# Edits to a minibinder against a C-type lectin-like protein

The target is a C-type lectin-like protein from Testudinoidea, or possibly one domain of it.

Target sequence: MEPVTYFSLCLLGCLICSHSLAAPPLSAGAQAVACPTGWFSFHDTCYRFFYQEKNWMEAEAHCQHQRHGAHLISIQSPGENKMLAHYIKEYHKKNRAVWIGLSDPTEDQGWRWTDNSMLSFTAWEKGQPNNLKANEHCAGSSPDSGFQKWHDYPCEERFSFICKHKP

Starting binder sequence: MSEVEKVFKEAYEILKKVAKEHGLAAEPQGIAIFIPIDENSEYVVFVFTNVEKKIYRLFLGTLSKKGEWKDLDKIEVPIQ

The predicted pose of the binder on its target:
Amino acid sequence: MEPVTYFSLCLLGCLICSHSLAAPPLSAGAQAVACPTGWFSFHDTCYRFFYQEKNWMEAEAHCQHQRHGAHLISIQSPGENKMLAHYIKEYHKKNRAVWIGLSDPTEDQGWRWTDNSMLSFTAWEKGQPNNLKANEHCAGSSPDSGFQKWHDYPCEERFSFICKHKP
Amino acid sequence: MSEVEKVFKEAYEILKKVAKEHGLAAEPQGIAIFIPIDENSEYVVFVFTNVEKKIYRLFLGTLSKKGEWKDLDKIEVPIQ
Repeated sequence: MEPVTYFSLCLLGCLICSHSLAAPPLSAGAQAVACPTGWFSFHDTCYRFFYQEKNWMEAEAHCQHQRHGAHLISIQSPGENKMLAHYIKEYHKKNRAVWIGLSDPTEDQGWRWTDNSMLSFTAWEKGQPNNLKANEHCAGSSPDSGFQKWHDYPCEERFSFICKHKP
Repeated sequence: MSEVEKVFKEAYEILKKVAKEHGLAAEPQGIAIFIPIDENSEYVVFVFTNVEKKIYRLFLGTLSKKGEWKDLDKIEVPIQ
């Protein structure tokens, strides 16, 4: 039986920091991409959650004033979507939607990202967008989906939001 | 030790360096740490601060070049 106790003591006290392995590195290219203080880093992109509720247009303007080239988030992949769901759940303590950068500005179901990214990945909840009362032309991540699926909402609704910035 | 434990161990060493340089413990924020598996996939560790509890929460998954994510594990470690 291996002396698991010694390794377990390091695991219990500080698994990661006490036993740097001398073996070949798990990856020689491991790295972290840093963002300004208060911003979350994912790949080459920075994100920031703002809990103060704003309507969609106000939220977009707020993002643009934070940093040059910042917008409400665009979501380009399942991995990015999952990351954002984890991020929102960690800090957003209300059962309310969170604005994303998707809108239908011509009100013809021509959805576009405010940062002009291609709309290729989507995560609409089943039956969405439903354009209730022909008055839902902005999108948010739904709390009922654990923030993994999108709904359309009236753009005048006031929600927390996330800004995205590529340095 | 398991592959997951090795990944968390490497990620935590990187986290300690980055946290000192960027003040991660001072407000709700975080980083993603990327550890290549091969040319087409990587381990990703999402790190979030919980200032109230004085811990980091680490979420480990894999990410393919096509953007496919798989959750693997999570741990909490104290902010030092």

All structures and binding effects here are computed predictions, which only experiments could confirm.

## Trial 1: N50M, L58R and G67A

The starting design, our first incumbent, has no reliable placement on the target, so its contacts are unknown. These edits replace binder Asn50 in strand 2, Leu58 in strand 3 and Gly67 in strand 4. Together they give a predicted loss. The variant cannot be placed reliably either, and no single edit can take the blame.

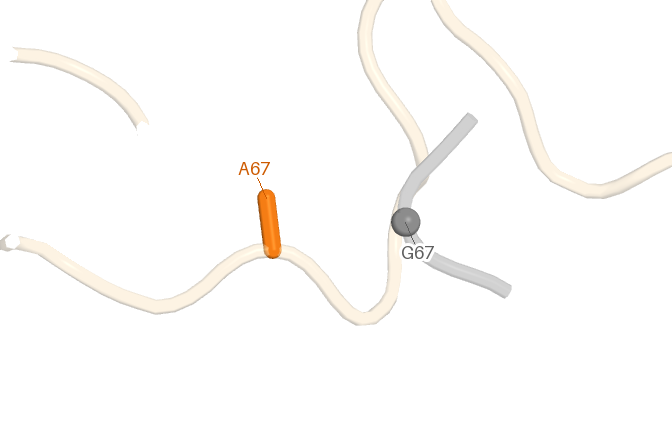
G67A, with no target residue near enough to draw; close-ups show old side chains in gray, new ones in orange and target residues in blue. Here and below, any dashes link polar atoms that lie close in one sampled model; some don't hold up in repeat predictions, and the text doesn't count them.

## Trial 2: K9R

Binder Lys9, in helix 1, becomes arginine. Predicted affinity is essentially unchanged, and the incumbent stays. This variant can be placed on the target, but Arg9 only grazes target Phe7. Keeping the same charge at such a marginal contact probably changes little.

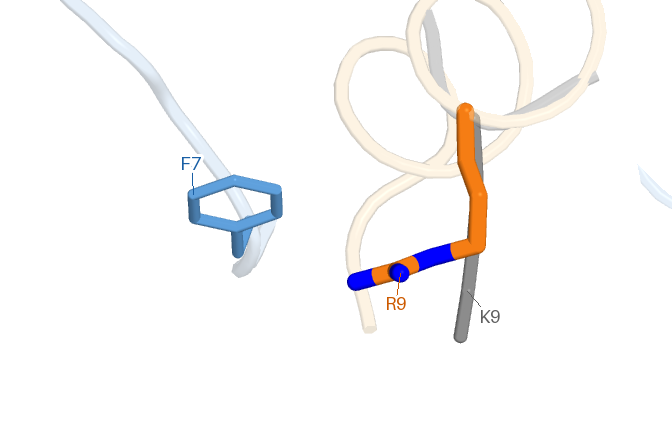
K9R, shown with target Phe7.

## Trial 3: E3T, I31T and A32H

Threonine replaces binder Glu3 in helix 1 and Ile31 in strand 1, while neighboring Ala32 becomes histidine. The combination is predicted to weaken binding. Making strand 1 more polar may be costly, but there are no dependable contacts to support that idea.

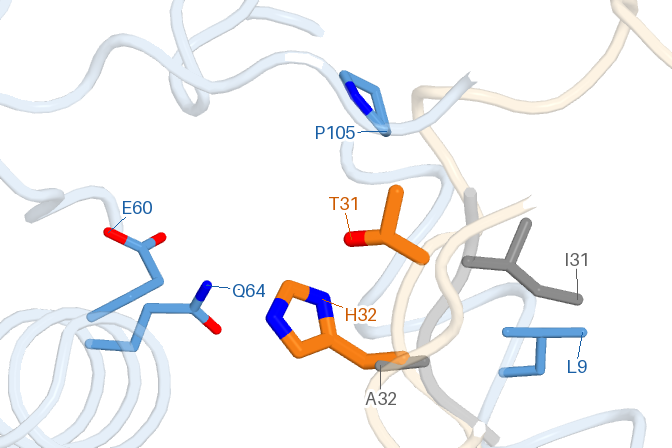
A32H and I31T, with target Leu9, Glu60, Gln64 and Pro105.

## Trial 4: V7A

This edit trims binder Val7, in helix 1, to alanine. Predicted affinity falls. A smaller side chain could loosen hydrophobic packing around the helix, although the complex is too uncertain to show this.

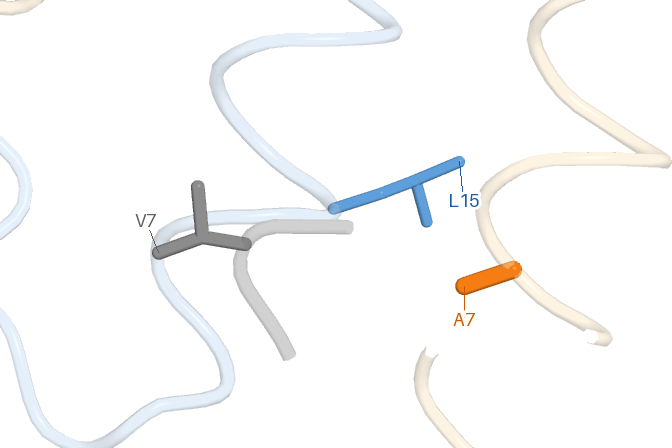
V7A, shown with target Leu15.

## Trial 5: A32Y

In strand 1, the methyl group of binder Ala32 gives way to a tyrosine side chain. The result is a predicted loss, with no trustworthy binding geometry. Histidine and tyrosine here both appear in losing variants, which suggests limited room, though only tyrosine is tested alone.

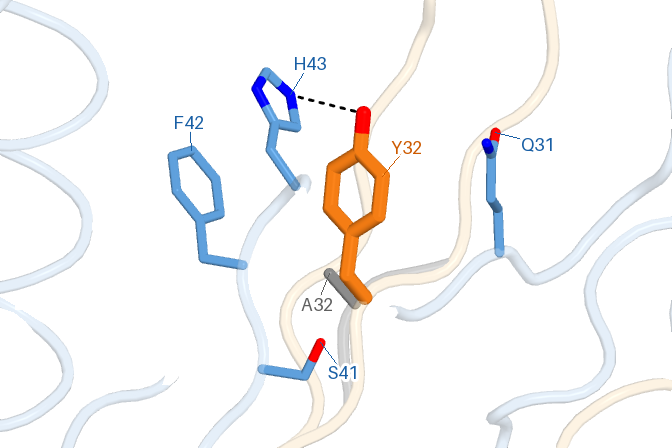
A32Y, with target Gln31, Ser41, Phe42 and His43.

## Trial 6: F48P

Proline replaces binder Phe48 in strand 2. The edit is predicted to weaken binding. Contacts remain unresolved, but proline removes both an aromatic ring and the backbone NH that strands use for pairing, and either could matter.

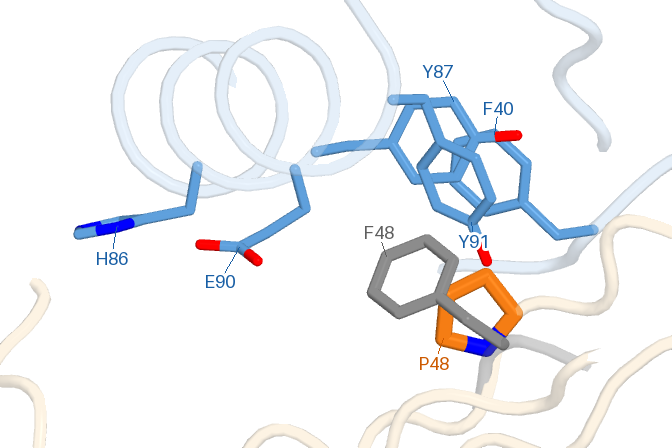
F48P, with target Phe40, His86, Tyr87, Glu90 and Tyr91.

## Trial 7: E3R

Changing binder Glu3 to arginine reverses a charge near the start of helix 1. Predicted affinity holds about level, so the edit is not kept. The binder has a defined position in this model, yet Arg3 makes no lasting contact with the target, which may explain the indifference.

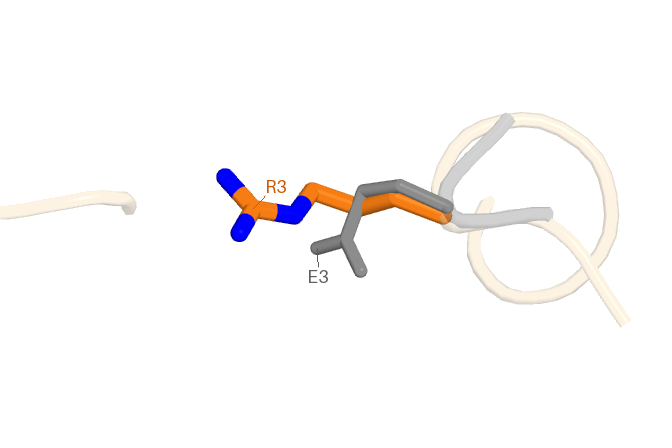
E3R, with no target residue close enough to show.

## Trial 8: E27K

Binder Glu27, in the loop before strand 1, becomes positively charged lysine. There is no clear predicted gain or loss, and the starting design remains the incumbent. The complex is too poorly defined to say why.

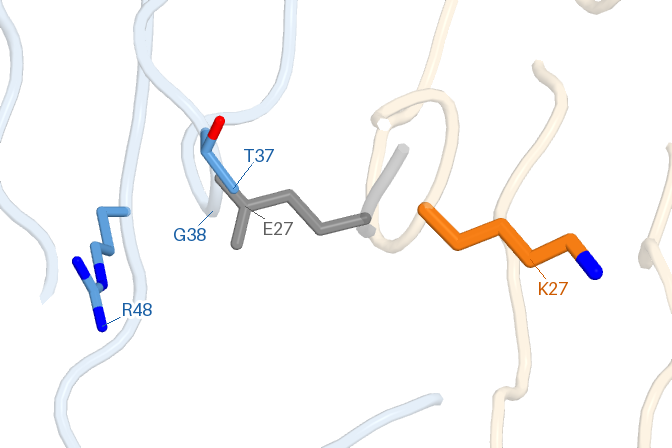
E27K, with target Thr37, Gly38 and Arg48.

## Trial 9: E13A, I31H and I35Y

Binder Glu13 in helix 1 becomes alanine, while Ile31 and Ile35 in strand 1 become histidine and tyrosine. Predicted affinity falls, and the placement stays uncertain. Isoleucine's beta-branched shape favors strands, so its removal is a plausible cause, but the edits cannot be separated.

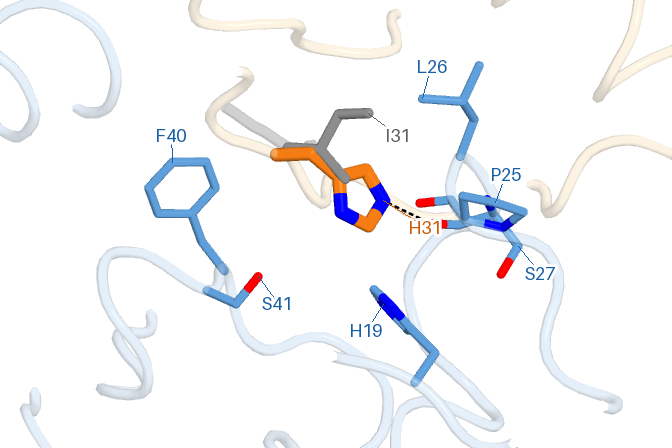
I31H, with target His19, Pro25, Leu26, Ser27, Phe40 and Ser41.

## Trial 10: K16Y, F34M and I35H

Tyrosine replaces binder Lys16 in helix 1, and methionine and histidine replace Phe34 and Ile35 in strand 1. This set brings a predicted loss, with no reliable contacts to explain it. Every variant that alters strand 1 has so far fared worse, hinting that the strand is sensitive.

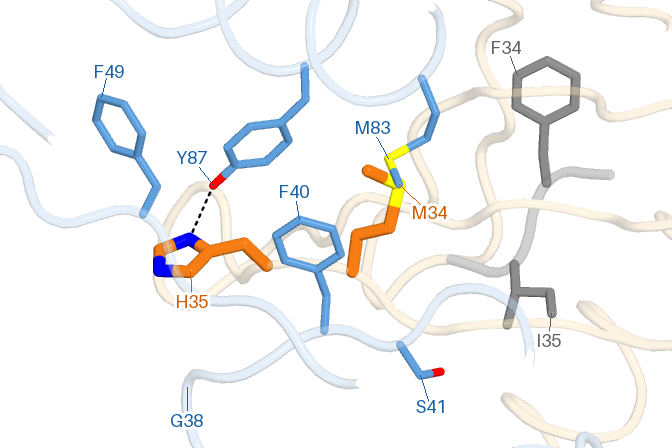
F34M and I35H, with target Gly38, Phe40, Ser41, Phe49, Met83 and Tyr87.

## Trial 11: E42Y

Binder Glu42, in strand 2, trades its carboxylate for tyrosine's aromatic ring. The change is predicted to weaken binding. Without a credible arrangement of the two chains, the cause stays open.

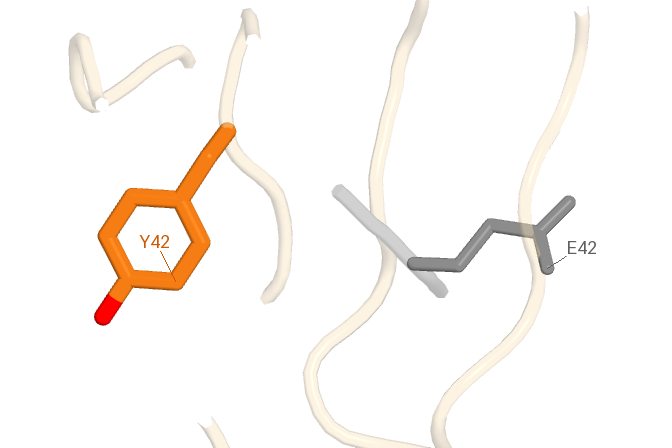
E42Y, with no target residue within drawing distance.

## Trial 12: A11F

Phenylalanine takes the place of binder Ala11 in helix 1. Predicted affinity falls. The ring might crowd the binder's own fold, but the model offers no firm interface to examine.

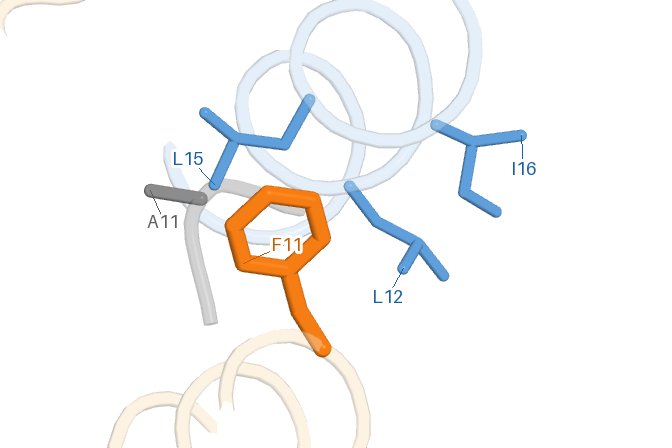
A11F, with target Leu12, Leu15 and Ile16.

## Trial 13: I14V

Binder Ile14, in helix 1, is shortened by one carbon to valine. This gives a predicted gain, and the variant becomes the incumbent. The binder now has a defined position on the target, although Val14 makes no consistent contact with it. The benefit may be indirect, perhaps through how the helix settles against the binder's strands.

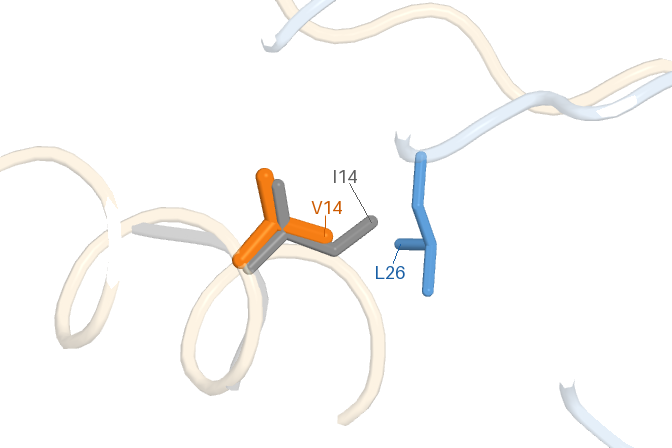
I14V, shown with target Leu26.

## Trial 14: F46L

In the incumbent, binder Phe46 in strand 2 rests against target Phe42 and the helical residues Lys82, Met83 and His86. The edit substitutes leucine. Predicted affinity rises sharply, and F46L is carried forward with I14V.

Leu46 keeps target Phe42, Met83 and His86, gives up Lys82 and reaches Phe40. The binder also shifts: its Trp69 gains contact with target Phe42, Gly79 and Met83, while its Leu63 leaves Gly79. A smaller side chain that is still hydrophobic probably fits this largely nonpolar patch better and lets nearby residues settle onto it.

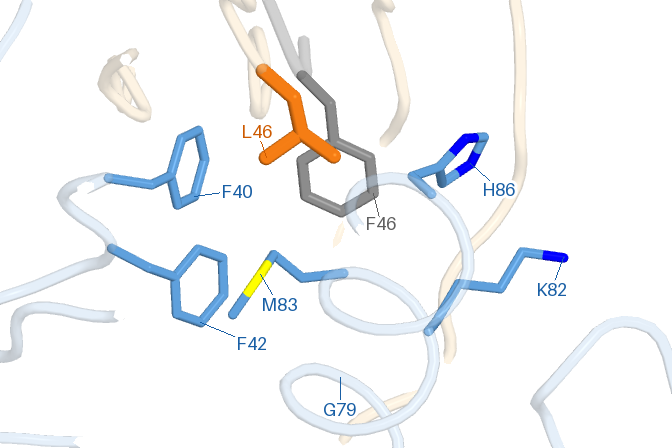
F46L, with target Phe40, Phe42, Gly79, Lys82, Met83 and His86.

## Trial 15: F48I

Binder Phe48, further along strand 2, lies against target Phe40, His86, Tyr87, Glu90 and Tyr91. Replacing it with isoleucine produces a large predicted loss.

Ile48 retains the helical partners but no longer reaches target Phe40. The binder moves, its Pro28 loses target Tyr91, and its Glu10 exchanges hydrogen bonding and packing with target Ala30 for similar contacts with Ser27. This aromatic-rich site seems to need a flat ring long enough to span the target's strand and helix.

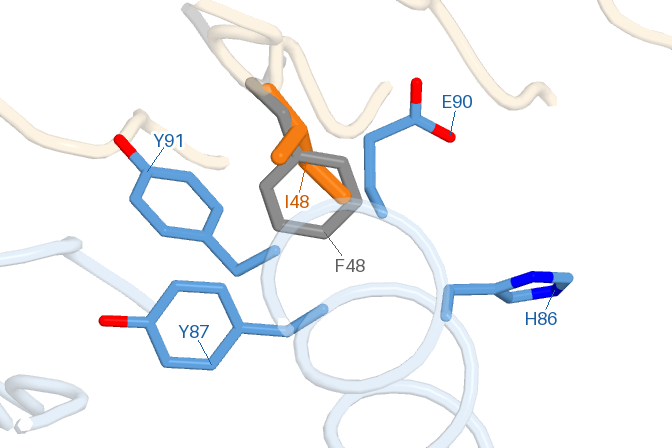
F48I, with target His86, Tyr87, Glu90 and Tyr91.

## Trial 16: F48Y

This edit adds a hydroxyl to binder Phe48, within the same cluster of target aromatics and Glu90. Predicted affinity falls steeply.

Tyr48 keeps the ring's packing partners and adds hydrogen bonds to target His86 and the backbone of Tyr87. However, binder Asp71 loses its hydrogen bond to target His86, and binder Trp69 loses contact with target Gly79. The new bonds may not repay the cost of burying a hydroxyl and disturbing these neighbors. Proline, isoleucine and tyrosine together suggest a preference for a fully nonpolar aromatic ring.

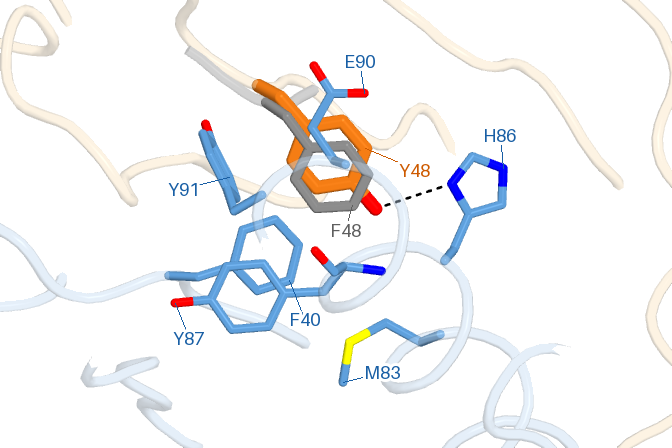
F48Y, with target Phe40, Met83, His86, Tyr87, Glu90 and Tyr91.

## Trial 17: P28I

Binder Pro28, in the loop before strand 1, touches target Tyr91. Changing it to isoleucine is predicted to weaken binding, so the incumbent stands.

Ile28 finds no stable partner. Binder Ile31 also loses target Ser41, binder Leu46 loses target Phe40, and binder Glu10 loses its hydrogen bond to the backbone of target Ala30. Branching close to the backbone may suit this loop poorly, with effects that spread along the interface.

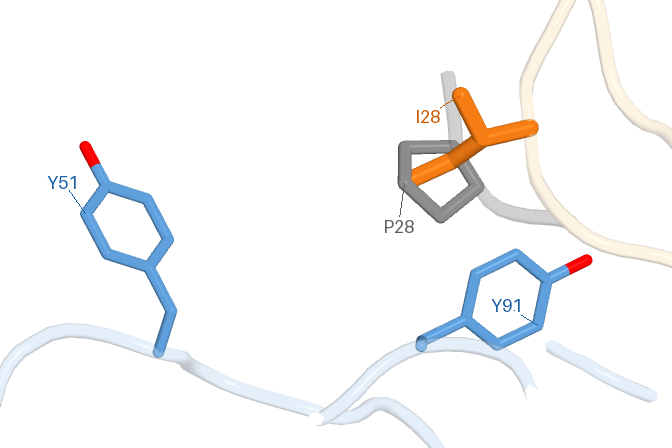
P28I, with target Tyr51 and Tyr91.

## Trial 18: E10V, P28L and W69Y

Binder Glu10, in helix 1, touches target Ala30 and hydrogen-bonds to its backbone, while binder Pro28 meets target Tyr91. Binder Trp69, in strand 4, covers target Phe42, Gly79, Lys82, Met83 and His86. They become valine, leucine and tyrosine, respectively. The combination is predicted to strengthen binding and becomes the incumbent.

Val10 lies against target Leu26 and Ser27, and binder Ile35 also gains Leu26, suggesting a small hydrophobic cluster. Leu28 keeps target Tyr91 and extends to Phe49 and Tyr51, perhaps because leucine branches farther from the backbone than isoleucine. Tyr69 retains only target Gly79 and Lys82, and the backbone of binder Gln29 loses its hydrogen bond to target Tyr91. The new nonpolar packing plausibly outweighs these losses, but no edit can be credited alone.

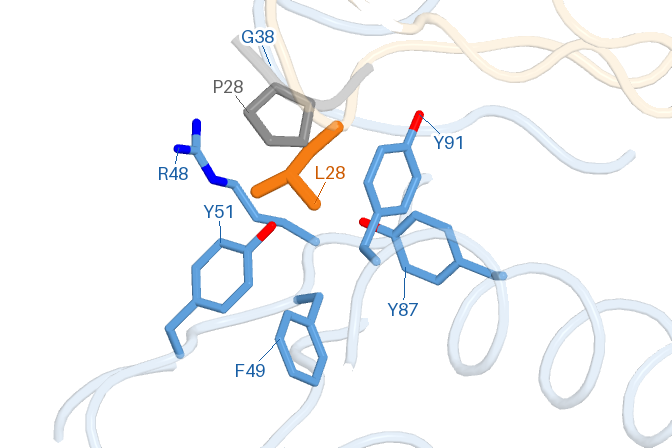
P28L, with target Gly38, Arg48, Phe49, Tyr51, Tyr87 and Tyr91.

## The design with E10V, I14V, P28L, F46L and W69Y

This last incumbent is the best of the series, with a large predicted gain over the start and a confidently modelled interface.

Final binder sequence: MSEVEKVFKVAYEVLKKVAKEHGLAAELQGIAIFIPIDENSEYVVLVFTNVEKKIYRLFLGTLSKKGEYKDLDKIEVPIQ

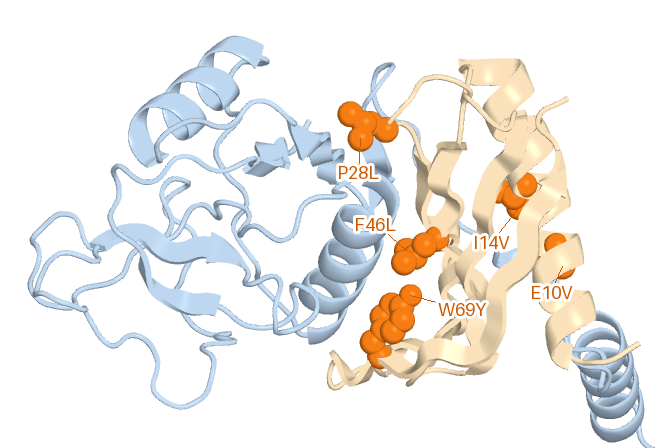
The whole final complex, with the target in pale blue, the binder in pale orange and side chains that differ from the start as orange spheres.

## What this target wants from a binder

The predictions favor backbone pairing next to closely fitted hydrophobic side chains. In strand 1, binder Gly30 and Ala32 form backbone hydrogen bonds with target Ser41, and binder Phe34 does so with target Gln31. The models favor keeping binder position 32 small and, less certainly, retaining the hydrophobic Ile31, Phe34 and Ile35.

The clearest preferences lie in strand 2. Binder position 46 favors leucine over phenylalanine against target Phe40, Phe42, Met83 and His86. Position 48 favors phenylalanine, which bridges target Phe40 and the helix bearing Tyr87 and Tyr91.

Around this core, the predictions support three binder residues only as a set: Leu28 against target Phe49, Tyr51 and Tyr91, Val10 against target Leu26, and Tyr69 against target Gly79 and Lys82. Valine is also favored over isoleucine at binder position 14, apparently indirectly.

Polar contacts complete the modelled interface, although no trial tests them in isolation. Binder Arg57 forms a salt bridge with target Glu90, and binder Asp71 forms one with target Lys82 while hydrogen-bonding to His86. The backbones of binder Thr49 and Gly67 bond to target Tyr91 and Gly79, respectively.

The predictions argue against bulky rings at binder positions 11 and 32, alanine at 7, isoleucine at 28, tyrosine at 42 and, above all, replacing Phe48, even with a residue that adds hydrogen bonds.